The starting design is a 66-residue minibinder with two helices, set against a 3-oxoacyl-[acyl-carrier protein] reductase from Amycolatopsis. The structures and binding effects described here, however plausible, are only predictions.

Target sequence: MTRVAVIAGANDDVGPAAAVRLARGGFDVALIDTDLTGFEETARQIAQAGRQCVALEADCADSTSFESAVRAAGSELGSPAVLVTGVPLGVPAELSPSLEHHIGTVRRRLRSLFVCCRATTAHMARRKWGRIINVGLATGTGDGEWRDAQTVLSGLIGFTRTLAVELAAFGITANYIAPQACATNPRPRLSPAGDSAEPYSAGVAHVAEFLVDDRARAITGQGTYVAGWSRPPRGLDRQQLQTSNGKWDSHVSH

Starting binder: DIRRRFEEEREEVERRYRRIRKEYRRAQKKGGGSNDDDDAPLVQLLIDLMWLRFEIAFLDFILAFL

A model of the two together, with the target as the first chain:
């Protein structure tokens, strides 16, 4: 009986990397995001592992949209046993000009955790087995300051720890992964100096593979901080970068 | 005026919290049936309560700065 992994809100490098690693571990995979760019290559790699995948468009902060996508994934692959969420942690400072915009961004990002968990945990509870992995995504377009990253990360940590306590009785573990830069700097940089560092996505994929193993059932409420470079998130954050900040041309080199 | 909007929202979230908490208590009483392992409705209500508590705490945090 094949287990299904839902990967939500992480269609930068992280989601595809986790998807392929989990598929090689025997999972069928549902990729759910607002932007499905590049899913054909990910699907090809999953097929090479002998597994199935679907890619479904949904807004992870919209309960109706996301629940519909989970239902469609259930019809194609089966009920979810693993949830990997991707949550952008911050934006460059010059792209968040008002307090109300910052508050709204933080709330929407944390809401995506709730929406994804609500849509999937009932299925895990029925089988008395589940893995929730909440991933903080590195955000921004360069070496700029990240605004809101510590606030979003604190909420992600708190929500993950509460999930771990409340869902343990149902055989469900909940853990988080975050960029190591966020653990040591209030204003993390997206790219380390030099070019020898591994991508953040590779480390996330390895940790996710570890956490979904049956032998990881005693590991819950924990966080792993992973080093590596990240490229900017796709979709809405890119669009907001280009439209809400009239100065993105001077910030982004060609 | 932004403070009043967040105060109103906090009150609405708290009303939803109390409503869902009643539903959760009712679902717990049904879970007293022997050999019933369908915990899905209970877990969904639990997740709803977790989020509503999170939202109340976040709104209280915001209002402390306004």
């Amino acid at each position: 009986m094949t287990r299904v992994a839902v990967i939500a809100g992480a269609n930068d490098d992280v989601g595809p990397a986790a998807a392929v690693r989990l598929a090689r571990g025997g999972f069928d995979v549902a990729l759910i995001d607002t932007d499905l760019t590049g899913f054909e290559e990910t699907a090809r790699q999953i097929a090479q592992a002998g597994r199935q995948c679907v890619a479904l468009e949904a807004d992870c902060a919209d309960s109706t949209s996301f629940e519909s996508a989970v239902r469609a994934a259930g019809s194609e692959l089966g009920s979810p046993a693993v949830l990997v969420t991707g949550v952008p942690l911050g934006v460059p400072a010059e792209l968040s000009p008002s307090l109300e915009h910052h508050i709204g961004t933080v709330r929407r990002r944390l809401r995506s955790l709730f929406v994804c968990c609500r849509a999937t945990t009932a299925h895990m509870a029925r089988r008395k087995w589940g893995r929730i992995i909440n991933v903080g995504l590195a955000t921004g377009t360069g070496d700029g300051e990240w605004r809101d990253a510590q606030t979003v990360l604190s909420g992600l940590i708190g929500f993950t720890r509460t999930l771990a306590v409340e869902l343990a009785a149902f055989g469900i573990t909940a853990n988080y992964i975050a960029p190591q830069a966020c653990a040591t700097n209030p204003r993390p940089r997206l790219s380390p100096a030099g070019d020898s560092a591994e991508p953040y996505s590779a480390g996330v994929a390895h940790v996710a593979e570890f956490l979904v193993d049956d032998r990881a059932r005693a590991i819950t409420g924990q966080g792993t901080y992973v080093a590596g470079w990240s490229r900017p998130p796709r979709g809405l954050d890119r669009q907001q970068l280009q439209t809400s900040n009239g100065k993105w041309d001077s910030h982004v080199s060609h | 005026d932004i403070r009043r909007r967040f105060e109103e929202e906090r009150e609405e979230v708290e009303r939803r919290y109390r409503r869902i908490r009643k539903e959760y208590r009712r679902a717990q009483k049904k879970g007293g049936g022997s050999n019933d392992d369908d915990d899905a409705p209970l877990v969904q209500l639990l997740i709803d309560l977790m989020w509503l508590r999170f939202e109340i705490a976040f709104l209280d945090f915001i209002l402390a700065f306004l």

The binder's second helix lies across a largely helical face of the target. Its Ile47, Met50, Trp51 and Phe54 meet a greasy patch that includes the target's Leu110, Phe114, Phe159 and Leu163. Around this patch, binder Asp39, Asp48 and Glu55 form salt bridges with target Lys128, Arg118 and Arg107, respectively. From the first helix, Arg5 and Glu9 reach the target's Glu100 and Arg107. Each step is compared with the reference, the best design up to that point.

Is binding to the target worse or better with Ile47→Leu + Asp48→Gln + Phe58→Arg? Far worse, by prediction. Leu47 trades the target's Phe114 and Leu167 for Cys117 and Thr121, and neutral Gln48 gives up the salt bridge to Arg118. Arg58 brings a positive charge close to the target's Arg107, which loses its bridge to binder Glu9. Repulsion may contribute, but the three replacements cannot be judged separately.

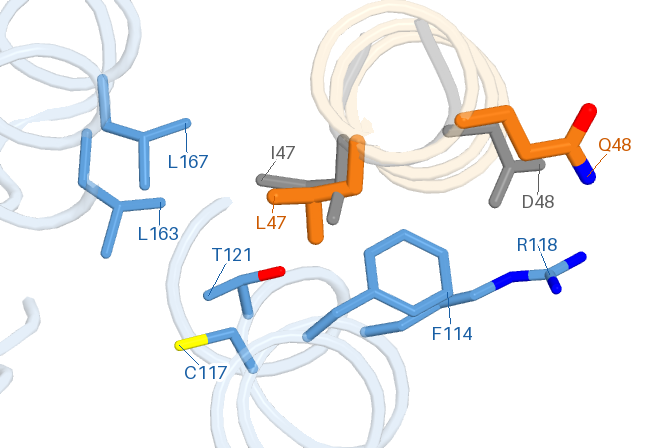
Ile47→Leu and Asp48→Gln near target Phe114, Arg118 and Thr121, with old side chains in gray, new ones in orange and target residues in blue. The close-ups each come from a single predicted structure, whose polar contacts are dashed; some don't hold up in repeat predictions, and the text doesn't count them.

Is Met50→Ile harmful or helpful? Helpful to predicted binding. Methionine touches the target's Phe159, Thr162, Leu163 and Glu166, and isoleucine keeps all but Leu163. The gain may therefore come from shape, since a compact, branched side chain has less freedom to lose on binding. This design becomes the reference.

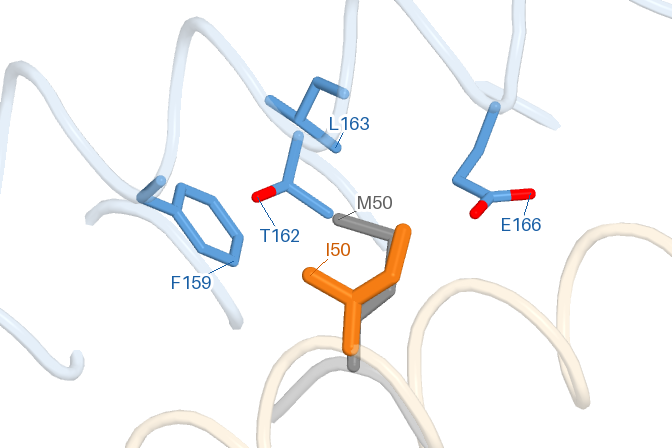
Met50→Ile beside target Phe159, Thr162, Leu163 and Glu166.

What consequence does Phe61→Trp have for binding? Essentially none is predicted. Neither ring makes lasting contact with the target from this spot late in the second helix, so the larger one presumably has nothing to add. Phe61 stays.

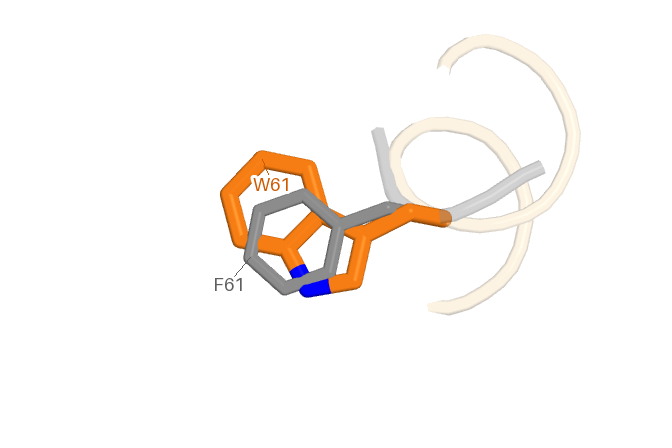
Phe61→Trp, with no target residue near enough to be drawn.

Could Phe54→Met weaken the interaction? Yes, it is predicted to. In the current reference, Phe54 rests against the target's Leu110 and Gly155. Methionine reaches toward Phe159, Thr162 and Leu163 instead, and the binder shifts, pulling its Asp39 away from the target's Lys128 and Phe170. The flat ring may help seat the helix in this design, and it is retained.

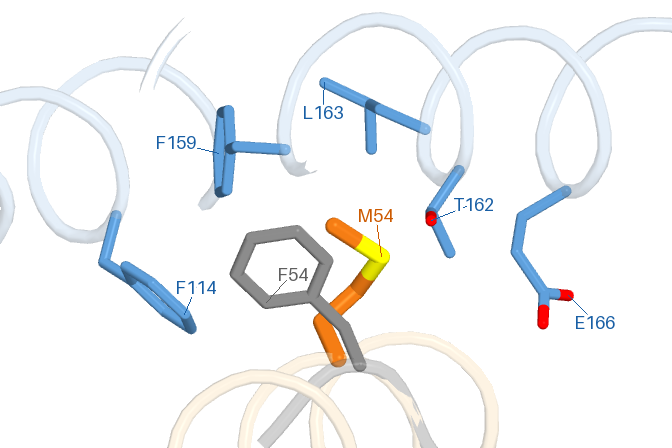
Phe54→Met near target Phe159, Thr162 and Leu163, with the old binder superimposed on the new pose.

What would you predict for target engagement with Phe54→Leu? Probably much weaker engagement. Leucine also leaves the target's Leu110 and Gly155, settling on Phe159 and Thr162. Again the binder moves, and its Ala40 parts from the target's Ala122. Being hydrophobic is apparently not enough at position 54.

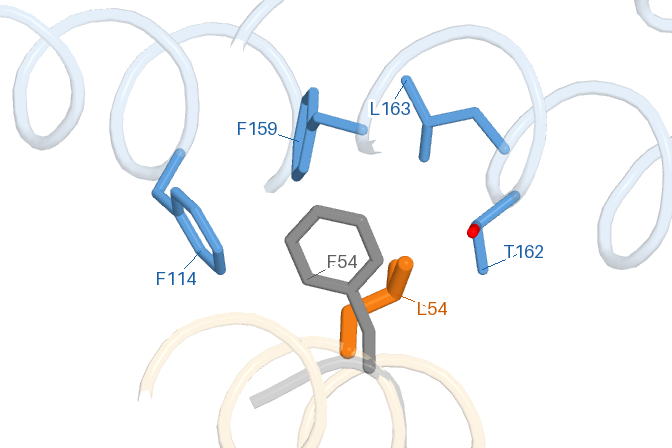
Phe54→Leu near target Phe159 and Thr162, with the old binder overlaid on the new pose.

Is the Ala40→Ser variant worse at binding than the reference? Yes, it is modelled as worse. Near the start of the second helix, alanine nestles against the target's Ala122 and Arg126. Serine hydrogen-bonds to Arg126 but lets go of Ala122, as does binder Gln44. The new bond, which must compete with water, may not repay the lost nonpolar contact.

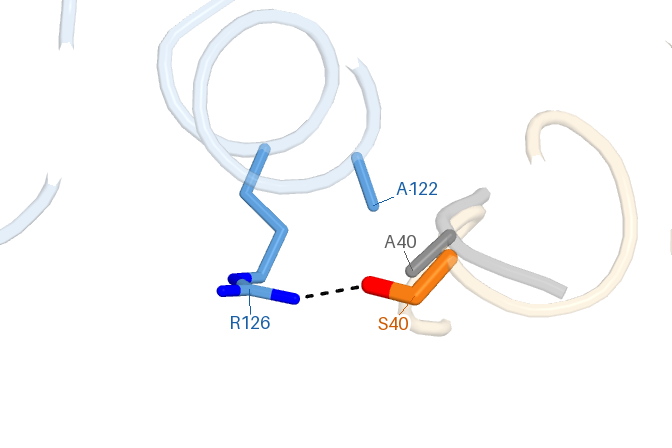
Ala40→Ser beside target Ala122 and Arg126.

Does binding get worse or better with Arg5→His + Ile47→Lys + Phe65→Trp? Far worse, in the prediction. The variant cannot be placed reliably on the target, so its contacts are unknown. In the reference, Arg5 pairs with the target's Glu100, Ile47 lies among Phe114, Arg118 and Leu167, and Phe65 has no regular partner. A positive charge in that greasy site beside an arginine is a plausible culprit, though it is not tested alone.

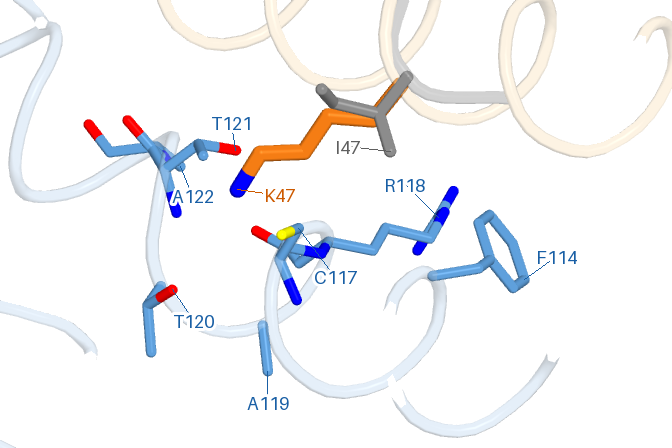
Ile47→Lys near target Phe114, Arg118 and Thr121, with the variant superimposed on the earlier design's pose.

Is Asp39→Val + Ile47→Trp + Ile62→Val harmful or helpful? Very harmful to computed binding. Val39 cannot bridge to the target's Lys128, while Val62 keeps its contact with Ile103. Trp47 spreads across Phe114, Cys117, Arg118, Phe159 and Leu163 and hydrogen-bonds to Thr121, but binder Val43 loses the target's Thr121 and Ala125. The large ring may gain contacts at its neighbours' expense, although any of these replacements could share the blame.

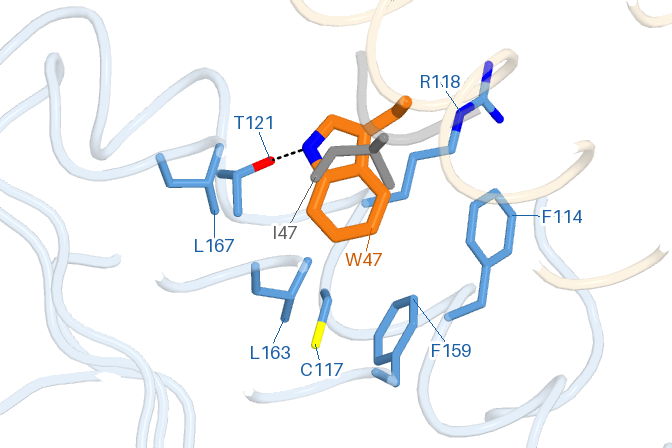
Ile47→Trp among target Phe114, Arg118, Thr121, Phe159 and Leu163.

What does Leu46→Tyr + Phe54→Tyr + Phe65→Leu do to binding? It is predicted to become much weaker. Tyr46 touches the target's Glu166, as leucine does, and position 65 remains unengaged. Tyr54 hydrogen-bonds to the backbone of the target's Gly155 and touches Phe159, but leaves Leu110. Binder Asp39 and Ala40 also lose contacts. Either tyrosine might be disturbing how the helix sits.

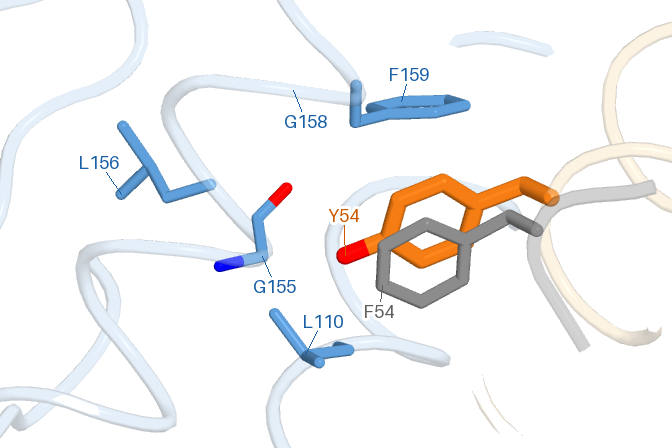
Phe54→Tyr near target Leu110, Gly155 and Phe159.

Could Ala40→Ile + Asp48→Tyr + Ile62→Met weaken the interaction? Yes, a weaker one is expected. Ile40 still meets the target's Ala122 and Arg126, and Met62 still meets Ile103. The clearest change is at position 48, where tyrosine touches Phe114 and the salt bridge to Arg118 disappears. That loss is a reasonable suspect, though added bulk at position 40 could also matter.

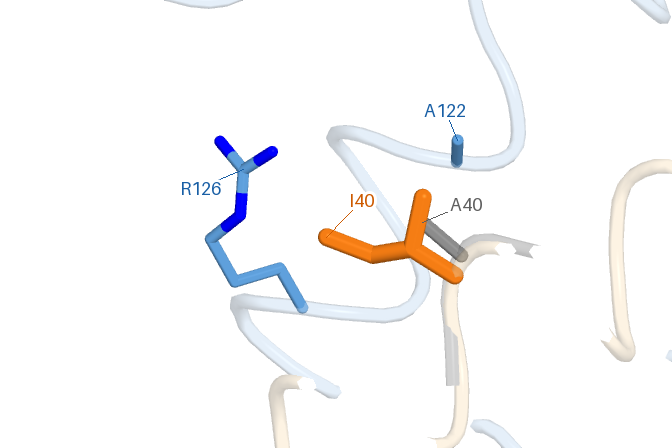
Ala40→Ile beside target Ala122 and Arg126.

How would you expect Leu46→Phe to affect engagement? It probably becomes much weaker. Both side chains lie against the target's Glu166, so the contacts do not explain the drop. Together with the variant carrying Tyr46, this suggests that an aromatic ring fits poorly here.

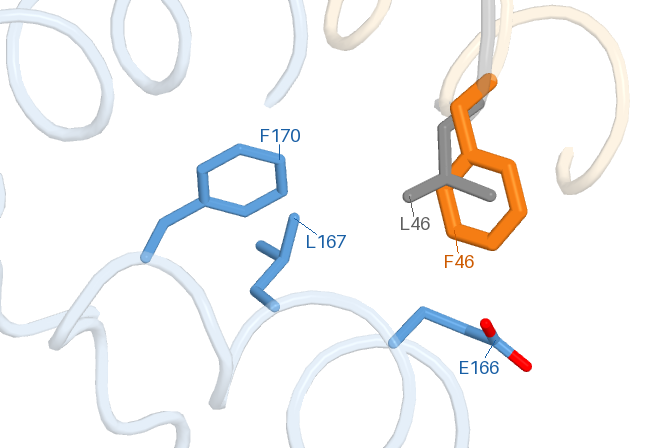
Leu46→Phe near target Glu166, Leu167 and Phe170.

Is the Phe65→Tyr variant a worse binder than the reference? No, it is predicted to be about equivalent. Tyrosine reaches the target's Leu99, whereas phenylalanine has no consistent partner. A contact so near the binder's tip seems to count for little, and Phe65 is kept.

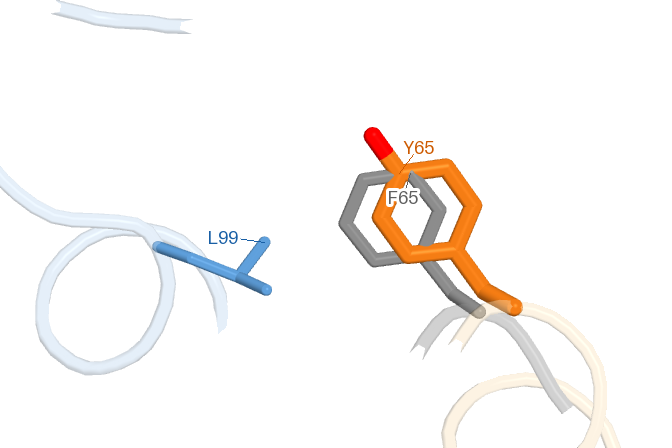
Phe65→Tyr beside target Leu99.

Is binding worse or better with Phe6→Trp + Ile47→Asp + Phe65→Val? It is computed to be far worse. No trustworthy placement on the target emerges. In the reference, Phe6 touches the target's Ile103, and Ile47 fills the site by Phe114 and Leu167. Burying aspartate there would be costly even with Arg118 nearby. As with lysine, a charge at position 47 accompanies an unresolved complex, though the other replacements may contribute.

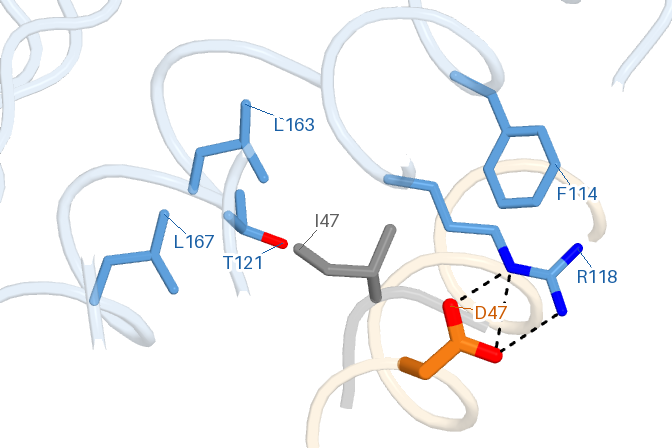
Ile47→Asp near target Phe114, Arg118, Leu163 and Leu167.

Is Asp39→Ala harmful or helpful? Neither, as far as the prediction shows. Alanine gives up the salt bridge to the target's Lys128 and only grazes Ala125 and Phe170, while binder Ala40 and Gln44 leave Ala122. These contacts at the edge of the interface seem dispensable, so losing them is unlikely by itself to explain the earlier declines. The reference keeps Asp39.

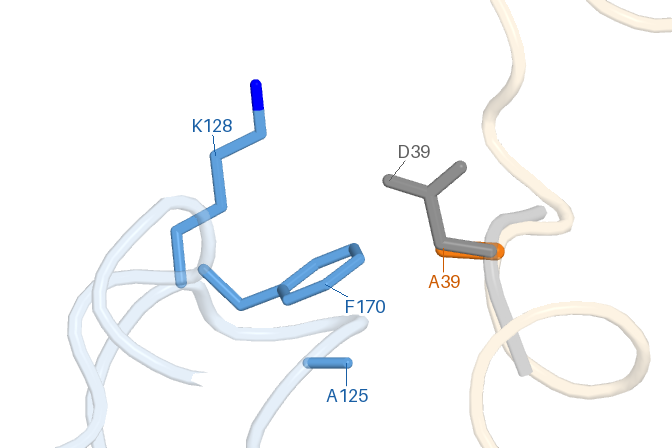
Asp39→Ala near target Ala125, Lys128 and Phe170.

What consequence does Glu9→Asp have for binding? Predicted binding is about unchanged. The shorter acid still reaches from the first helix to the target's Arg107, whose long, flexible side chain can probably make up the distance. Glu9 stays.

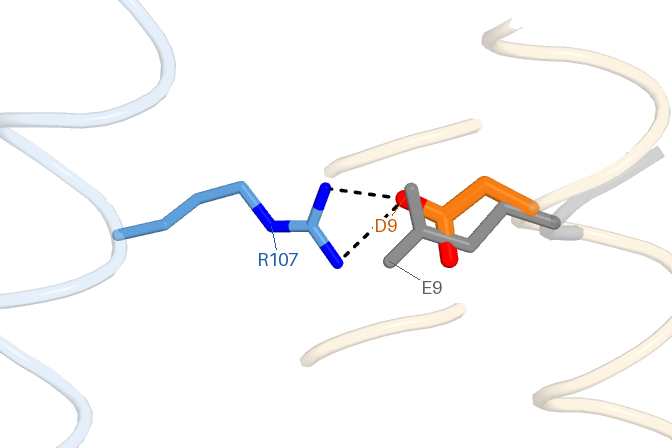
Glu9→Asp beside target Arg107.

Could Asp38→Trp + Phe54→Val + Phe65→Tyr weaken the interaction? Yes, it is predicted to weaken greatly. In the binder's loop, position 38 trades a salt bridge with the target's Arg126 for contact with Lys128 and Phe170. Val54 moves from the target's Leu110 and Gly155 to Phe114 and Phe159, and Tyr65 hydrogen-bonds to His102. Since Tyr65 alone makes little difference, suspicion falls on the lost bridge, the new bulk in the loop or the small valine.

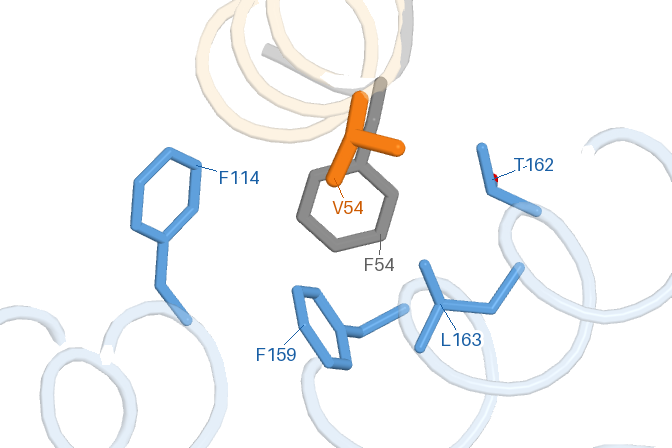
Phe54→Val near target Phe114 and Phe159, with the old binder superimposed on the new pose.

What would you predict for engagement with Gln44→Tyr + Ile47→Val + Phe54→Met? Probably stronger engagement. Gln44 touches the target's Ala122, whereas Tyr44 lies against Glu67 and Arg118 and hydrogen-bonds to both. Val47 keeps Phe114 and Arg118 while swapping Leu167 for Leu163, which binder Ile50 also regains. Met54 touches the target's Phe159 and this time holds on to Leu110.

Methionine at 54 is unfavorable on its own, so its effect seems to depend on its neighbours, or else they outweigh it. No single replacement can take the credit, and all three pass into the new reference.

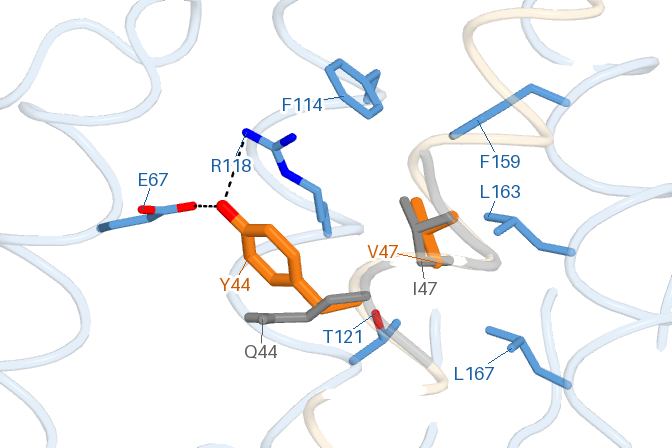
Ile47→Val and Gln44→Tyr near target Glu67, Phe114, Arg118 and Leu163.

Is the Leu46→Lys variant worse at binding than the reference? Yes, far worse by prediction. Lysine might look like a natural partner for the target's Glu166, but it leaves that residue for Phe170. The binder shifts, bringing its Trp51 against the target's Cys117, Arg118 and Phe159. Leucine's compact nonpolar shape may suit this spot better than either a charge or a ring.

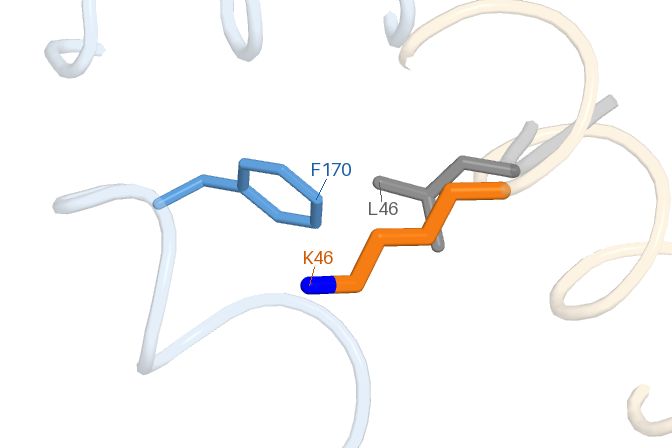
Leu46→Lys near target Phe170, with the old binder overlaid on the new pose.

The best design overall carries Gln44→Tyr + Ile47→Val + Met50→Ile + Phe54→Met. It is predicted to bind better than the starting design, and its interface is modelled with confidence.

Final binder: DIRRRFEEEREEVERRYRRIRKEYRRAQKKGGGSNDDDDAPLVYLLVDLIWLRMEIAFLDFILAFL

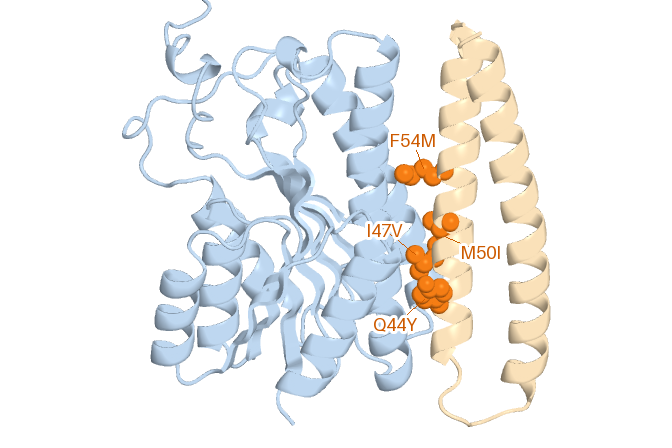
The whole final complex, with the target in pale blue, the binder in pale orange and the side chains that differ from the start as orange spheres.

For this target, the predictions favor a helix with closely fitted hydrophobic side chains at binder positions 46, 47, 50 and 54. They prefer leucine at 46 against the target's Glu166, valine or isoleucine at 47 against Phe114, and isoleucine at 50 against Phe159 and Thr162. Position 54 does best when it reaches the target's Leu110, with phenylalanine or, alongside Tyr44 and Val47, methionine. Binder Trp51, never varied, and Phe58 extend this surface toward the target's Leu110 and Ile103.

Around that core, the favored design keeps alanine at 40, tyrosine at 44 facing the target's Glu67 and Arg118, and acids facing the target's Arg107, Arg118 and Arg126. Binder positions 39, 61 and 65 tolerate the single replacements tried, and either acid serves at 9.

The predictions argue against phenylalanine or lysine at 46, leucine at 54 and serine at 40. Less directly, since the evidence comes from combined replacements, they discourage charge or bulk at 47, loss of the acid at 48 and a positive charge at 58. Throughout, they favor side chains that keep the helix seated over ones that merely add contacts.